# Working through a binder for Toxin RelE

The target is Toxin RelE, a bacterial protein.

Target sequence: MHIIKPRTIREYERQHPDARASLEDWLIKVKAAKWDDISDVRQTFNRADPVVLQDGETVTVFNISGNKYRLITTVRYRKKKVFILMLLTHAEYSKETWKDQLCKPR

Starting binder sequence: GIRTFIVSKEQLEDVLEFADFKAKIAADAGASEEQLRRRYLEAMVDLMEDFEYEPFEPDENEEYYRIEVN

A model of the two together, with the target as the first chain:
Amino acid sequence: MHIIKPRTIREYERQHPDARASLEDWLIKVKAAKWDDISDVRQTFNRADPVVLQDGETVTVFNISGNKYRLITTVRYRKKKVFILMLLTHAEYSKETWKDQLCKPR
Amino acid sequence: GIRTFIVSKEQLEDVLEFADFKAKIAADAGASEEQLRRRYLEAMVDLMEDFEYEPFEPDENEEYYRIEVN
């Protein structure tokens, strides 16, 4: 898969040094993968979670560093692209305010 | 000031796709047409700024687009 916004991952690693090893592993596996659907994603990351938003758009959520972090992405299967949207702590993700934050610039 | 970005055709396609995704979420949240246009442009800038931090070598055989944002 081709990763869009890789600089954002580098910023997350700087902000969360304890996530660096897990984010680097995620990058390696995603770059090597060719996903056609969520089933293929789950073969690479068995806990990947597709979340359908109210507008019908789907985000794919990955666990980073066990349950400490959630990486929010959108996957374009036909074009083999993964867009980085945000990294959240478990607590931030559970509040569900991140859906409102998706509308904001950076 | 005026902000200028140089992007390849593939990068421009990614910028437009990202901006469309962000605008659809804002439209569902009840954004006005003016707010949608502004969110679209902001999303374009957000992704184009990310490309500026990536190393690239210009290819003379590839088309490049000049994007100006006020």
């Amino acid at each position: 898969m081709h990763i869009i916004k890789p600089r954002t991952i580098r910023e997350y690693e700087r902000q969360h040094p304890d996530a660096r090893a897990s984010l680097e592993d995620w990058l390696i596996k995603v770059k090597a993968a060719k996903w056609d659907d969520i089933s293929d994603v789950r073969q690479t990351f068995n806990r990947a979670d597709p979340v359908v938003l109210q507008d019908g758009e789907t985000v794919t959520v990955f666990n980073i560093s066990g349950n400490k972090y959630r990486l929010i992405t959108t996957v374009r299967y036909r074009k083999k692209k993964v867009f980085i949207l945000m990294l959240l702590t478990h607590a931030e993700y559970s509040k569900e305010t991140w859906k409102d934050q998706l509308c904001k610039p950076r | 000031g005026i902000r200028t970005f140089i992007v390849s055709k593939e990068q421009l396609e990614d910028v437009l796709e990202f901006a469309d995704f962000k605008a659809k979420i804002a439209a569902d949240a009840g954004a006005s047409e003016e707010q949608l246009r502004r969110r679209y442009l902001e999303a374009m800038v957000d992704l184009m700024e990310d490309f500026e931090y990536e190393p690239f070598e210009p290819d003379e055989n590839e088309e490049y687009y000049r994007i100006e944002v006020n």

Every structure and outcome below is computed, not measured: a structure prediction model's view of the interface, rather than a laboratory assay, settles each verdict.

## 1. Candidate D50G

Q: What happens to binding of the target when the binder carries D50G?

A: Binding probably deteriorates, and the starting design remains the current lead. D50 sits on the binder's second helix, against the target's K5. G50 makes only slight contact with the target's K5 and R7, and the binder's F18, on helix 1, also loses its contact with K5. The likely reason is that glycine has no side chain, so it offers neither bulk nor negative charge to this basic patch.

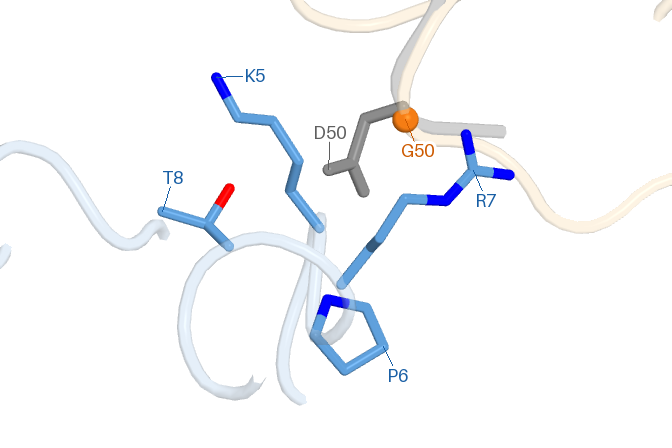
Close-up of D50G, with the old side chain in gray, the new one in orange and the target's K5, P6, R7 and T8 in blue. Each close-up shows one of several predicted models, with close polar atoms joined by dashes; the text goes by what most predictions agree on, which may be fewer bonds.

## 2. Candidate E13D

Q: Hypothetically, would E13D make this binder worse at binding the target or better?

A: Neither better nor worse, by prediction, so the current lead stays as it is. Position 13 is on the binder's first helix. Neither the glutamate nor the aspartate holds a lasting contact with the target. The mutation also keeps the negative charge and shortens the side chain only a little, so a level result is unsurprising.

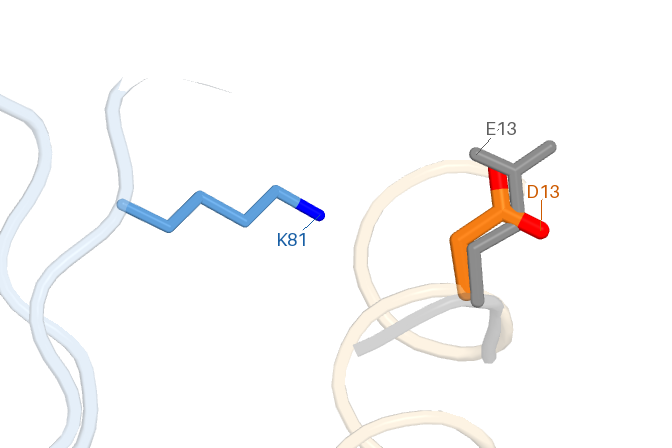
Close-up of E13D, with the target's K81 drawn.

## 3. Candidate D46K

Q: I hope you don't mind my asking, but does D46K reduce how well the binder holds onto the target?

A: Yes, the predicted hold is greatly reduced, and the current lead is kept. On the binder's second helix, D46 forms salt bridges with the target's K5 and R106 and lies against R106. With K46, the model finds no placement it can trust, so there are no new contacts to read. The charge reversal is the probable cause: lysine would face two positive target residues where aspartate had paired with both.

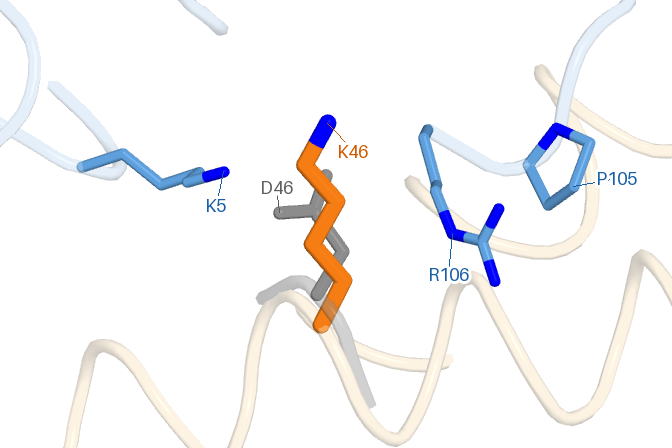
Close-up of D46K, with the target's K5, P105 and R106 drawn.

## 4. Candidate E17I

Q: Could E17I boost the avidity of the binder for the target?

A: No, binding likely stays level, and the current lead is unchanged. E17, on helix 1, touches the target's R76 and F83 and forms salt bridges with R76 and K79. I17 keeps only the F83 contact, and the binder shifts its pose. Elsewhere, the binder's E10 now rests against K81 and E13 pairs with K79, while K22 loses hydrogen bonds to the backbone of L102 and K104, and K24 loses its salt bridge with E57. These gains and losses may roughly cancel.

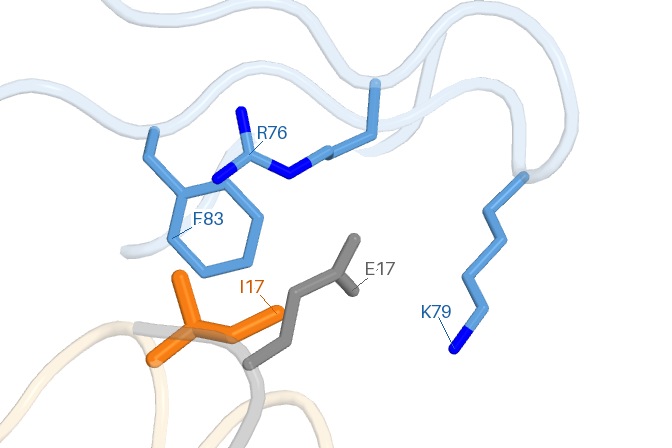
Close-up of E17I, with the target's R76, K79 and F83 drawn.

## 5. Candidate E54L

Q: Explain what E54L does to the binding of the binder.

A: It impairs binding, according to the prediction, and the current lead stands. E54 lies in a loop just after the binder's second helix, where it lightly brushes the target's P6 and R7. L54 has no lasting target contact, although the binder's D50 gains a hydrogen bond to the backbone of R7. Leucine gives up a negative charge near a basic residue, which may contribute, but so faint a starting contact does not fully explain the loss.

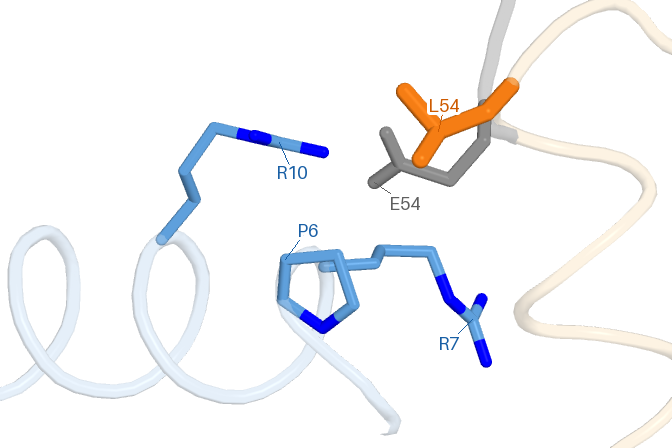
Close-up of E54L, with the target's P6, R7 and R10 drawn.

## 6. Candidate F21I

Q: What's the effect of F21I on binding to the target?

A: Positive, and by a large predicted margin: F21I is carried forward as the new current lead. F21, mid-helix 1, touches the target's E57, T74 and L85. I21 keeps T74 and L85, leaves E57, and adds R76 and F83. The binder's F18 also reaches L85, I25 reaches K99, and D28 bonds to the backbone of Q54. Against that, K22 loses its bonds to the backbone of L102 and K104, and I25 loses its own backbone bond to D55. The smaller aliphatic side chain probably suits this mostly nonpolar patch better.

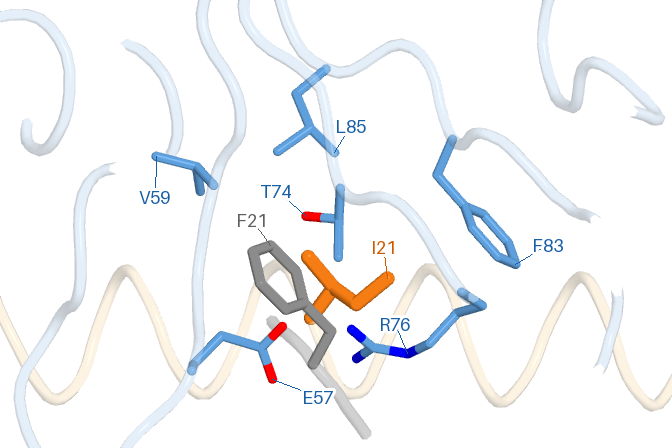
Close-up of F21I, with the target's E57, V59, T74, R76, F83 and L85 drawn.

## 7. Candidate E17K

Q: What happens to binding of the target when the binder, now carrying I21, also takes E17K?

A: Binding probably deteriorates badly, and the F21I design remains the current lead. In this lead, E17 contacts the target's R76 and F83 and forms a salt bridge with R76. K17 still touches both, but now sets a positive charge beside R76. The binder's D14 loses I4, I21 loses R76 and D46 loses K5. Repulsion between like charges is the likely reason.

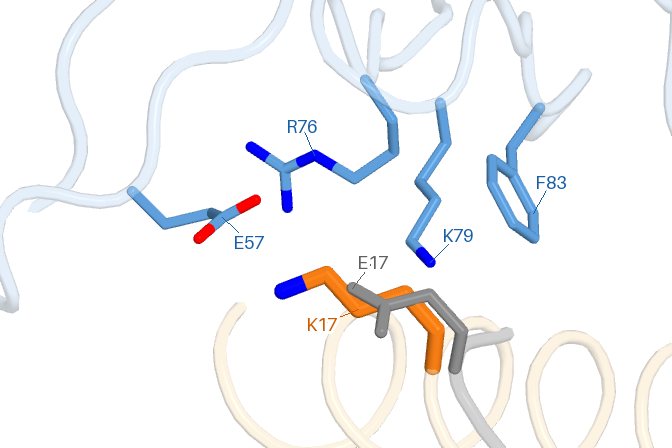
Close-up of E17K, with the target's E57, R76, K79 and F83 drawn.

## 8. Candidate E17Y

Q: Hypothetically, would E17Y make the binder worse at binding the target or better?

A: Much worse, by prediction, so the current lead is retained. Y17 still touches the target's R76 and F83 and gains a hydrogen bond to T74, but the salt bridge with R76 is gone. Nearby, the binder's D14 picks up F83, while I21 leaves R76, F83 and L85 for E57. The bulky aromatic ring may crowd I21 out of its nonpolar contacts, a cost the new hydrogen bond does not appear to cover.

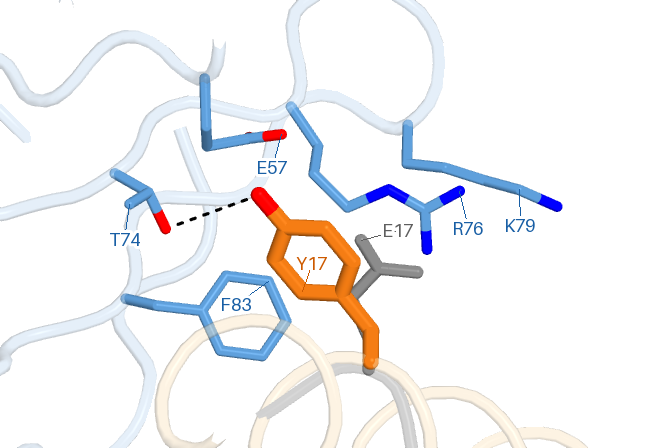
Close-up of E17Y, with the target's E57, T74, R76, K79 and F83 drawn.

## 9. Candidate E17V

Q: I hope you don't mind another question about this position, but does E17V reduce how well the binder holds onto the target?

A: Yes, the predicted hold is reduced, and the current lead does not change. V17 still lies against the target's R76 and F83, without the salt bridge to R76. The binder's D14 gains F83, but I21 loses R76 and F83, and R39 on helix 2 loses K104. Losing the charge pair may matter here, though E17I also lost it and came out level in the earlier F21 background, so it cannot be the whole story.

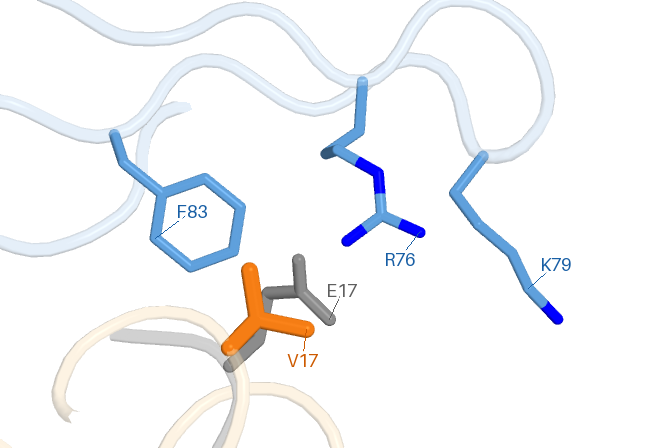
Close-up of E17V, with the target's R76, K79 and F83 drawn.

## 10. Candidate E54Y

Q: Could E54Y boost the avidity of the binder for the target?

A: No, binding likely stays level, and the current lead is kept. In this lead, loop residue E54 has no lasting contact with the target, and Y54 has none either. With nothing gained or lost at the interface, the contacts agree with the flat prediction. They do not reveal why leucine at the same position did worse in the starting design.

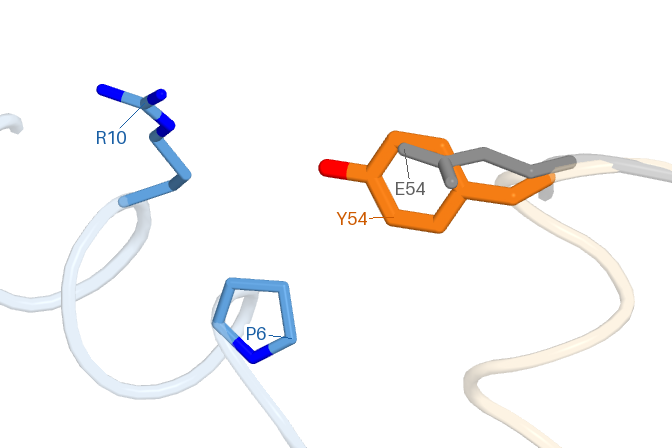
Close-up of E54Y, with the target's P6 and R10 drawn.

## 11. Candidate E42A

Q: Explain what E42A does to the binding of the binder.

A: It leaves predicted binding about unchanged, so the current lead stays. E42, on the binder's second helix, rests against the target's P105. The smaller A42 only grazes that proline, and the binder's R39 loses its contacts with K104 and P105. Since these losses bring no predicted penalty, the glutamate's contact with P105 seems to contribute little.

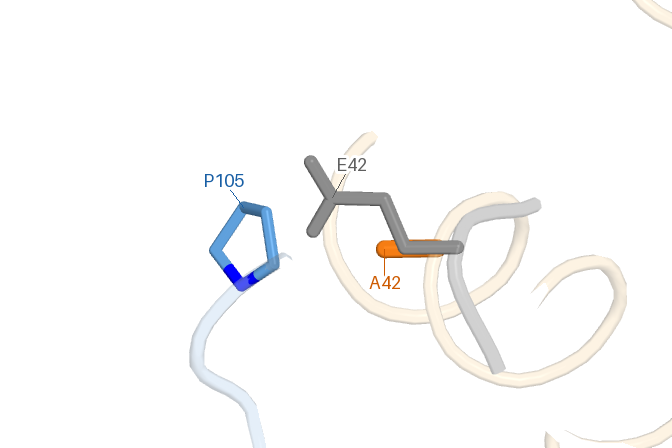
Close-up of E42A, with the target's P105 drawn.

## 12. Candidate E42M

Q: What's the effect of E42M on binding to the target?

A: Negative, and strongly so by prediction; the current lead is not replaced. M42 meets the target's P105, just as E42 does, and no other contact is seen to change. The contacts therefore do not explain the size of the drop. It is a useful caution: a preserved contact does not guarantee a preserved prediction.

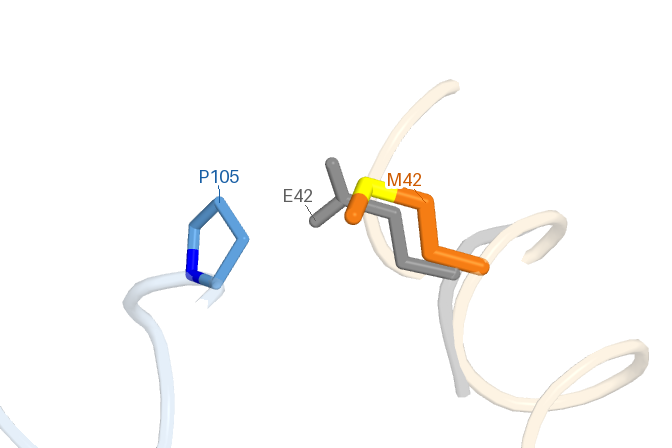
Close-up of E42M, with the target's P105 drawn.

## 13. Candidate R39I

Q: What happens to binding of the target when the binder carries R39I?

A: Binding probably improves, and R39I joins F21I in the new current lead. R39, on helix 2, touches the target's C103, K104 and P105 and bonds to the backbone of C103. I39 keeps only the C103 contact, while neighbouring R38 in the binder takes up a hydrogen bond to that residue's backbone. Fewer contacts, yet a better prediction: removing a positive charge from beside K104 may help, as may a nonpolar side chain against C103.

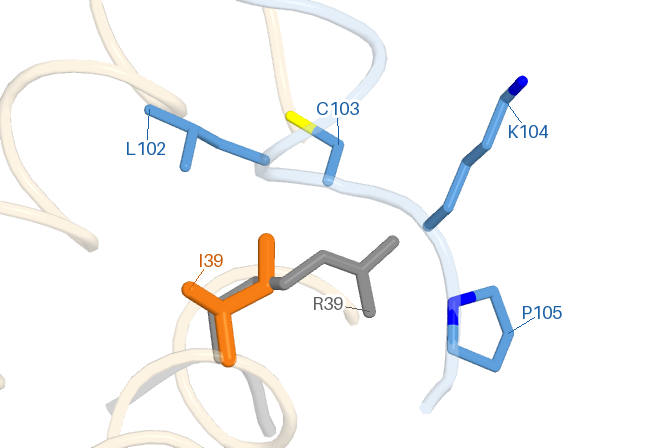
Close-up of R39I, with the target's L102, C103, K104 and P105 drawn.

## 14. Candidate D50E

Q: Hypothetically, would D50E make this binder worse at binding the target or better?

A: Worse, by prediction, and the current lead stays put. In this lead, D50 touches the target's K5 and R7 and forms a salt bridge with K5. E50 keeps all of that and adds a hydrogen bond to the backbone of R7, while the binder's K24 gains a contact with D55. The listed contacts do not account for the decline; glutamate's extra length may simply fit less well.

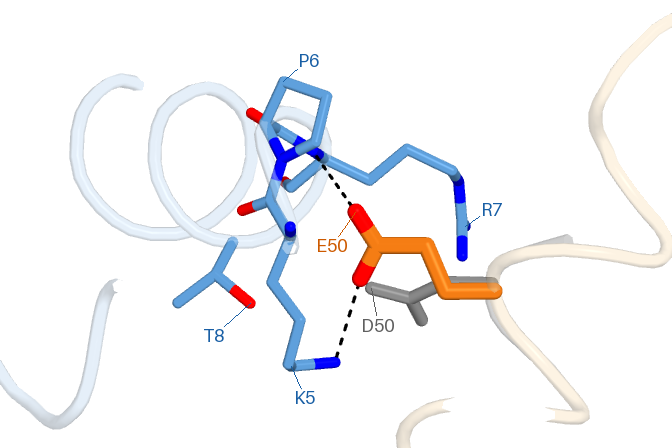
Close-up of D50E, with the target's K5, P6, R7 and T8 drawn.

## 15. Candidate K24Y

Q: I hope you don't mind my asking, but does K24Y reduce how well the binder holds onto the target?

A: Yes, the predicted hold is much reduced, and the current lead remains. K24, on helix 1, only skims the target's D55 and E57. Y24 touches L53, D55 and E57 and bonds to the backbone of Q54, but the binder's F18 loses L85. One plausible reason is that tyrosine lacks the positive charge that suits the acidic pair D55 and E57.

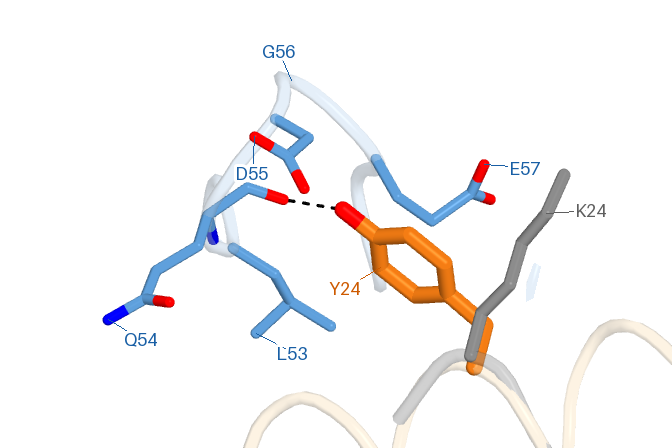
Close-up of K24Y, with the target's L53, Q54, D55, G56 and E57 drawn.

## 16. Candidate E42R

Q: Could E42R boost the avidity of the binder for the target?

A: No, binding likely stays level, and the current lead is unchanged. E42 now makes only faint contact with the target's K104, P105 and R106, and R42 grazes R106 alone. The binder's R38 loses its bond to the backbone of C103, and D46 loses its contact and salt bridge with K5. Those losses would suggest a decline, so the contacts do not explain the level result.

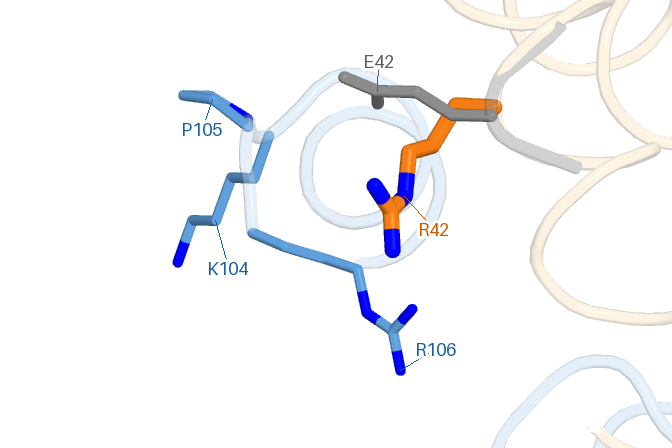
Close-up of E42R, with the target's K104, P105 and R106 drawn.

## 17. Candidate A26W

Q: Explain what A26W does to the binding of the binder.

A: It impairs predicted binding severely, and the current lead is kept. A26, on helix 1, lightly meets the target's C103. W26 presses against C103 and bonds to its backbone, but the binder's R38 loses its own bond there. Tryptophan is far larger than alanine, so crowding is the likely reason.

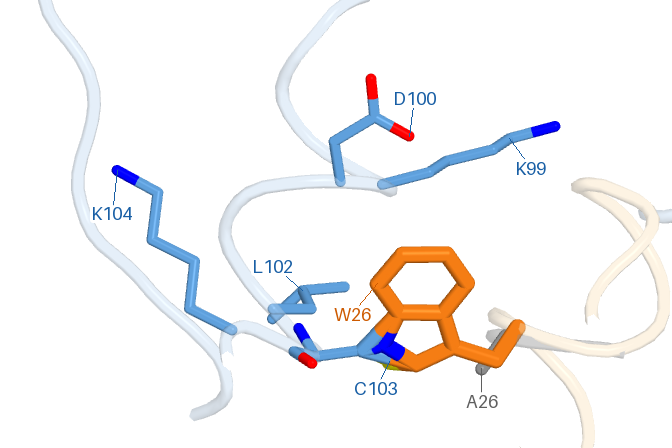
Close-up of A26W, with the target's K99, D100, L102, C103 and K104 drawn.

## The design that remains

The overall best is the starting design with F21I + R39I, predicted to bind far better than the start.

Final binder sequence: GIRTFIVSKEQLEDVLEFADIKAKIAADAGASEEQLRRIYLEAMVDLMEDFEYEPFEPDENEEYYRIEVN

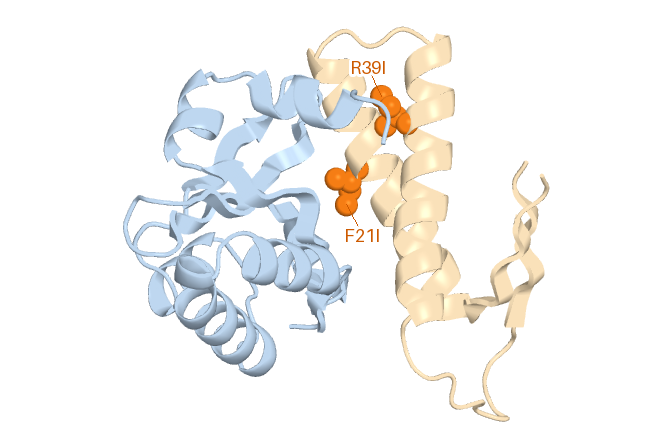
The whole final complex, with the target in pale blue, the binder in pale orange and the side chains that differ from the start as orange spheres.

## What this target wants from a binder

The predictions favor a nonpolar core on helix 1, edged by acidic residues. In the final model, F18, I21 and I25 meet the target's F83, L85, L53 and V59. Position 21 favors isoleucine over phenylalanine.

Around that core, the target is rich in lysine and arginine. D14 and E17 answer K81, R76 and K79; D46, E49 and D50 answer K5 and R106. Keep acids here, and avoid lysine at 17 or 46. At 50, aspartate is favored over both glycine and glutamate. At 17, tyrosine and valine also fare worse, while isoleucine was level only before F21I, so its standing in the final design is open.

Near C103, isoleucine is favored over arginine at 39, and alanine over tryptophan at 26. Keep lysine rather than tyrosine at 24, near D55 and E57. Position 42 tolerates alanine and arginine but not methionine, for reasons the contacts leave unclear. Position 13 accepts aspartate, and 54 accepts tyrosine but not leucine, the latter tested only in the starting design.

Above all, do not count contacts and stop there: several mutations that add or keep them are still predicted to bind worse.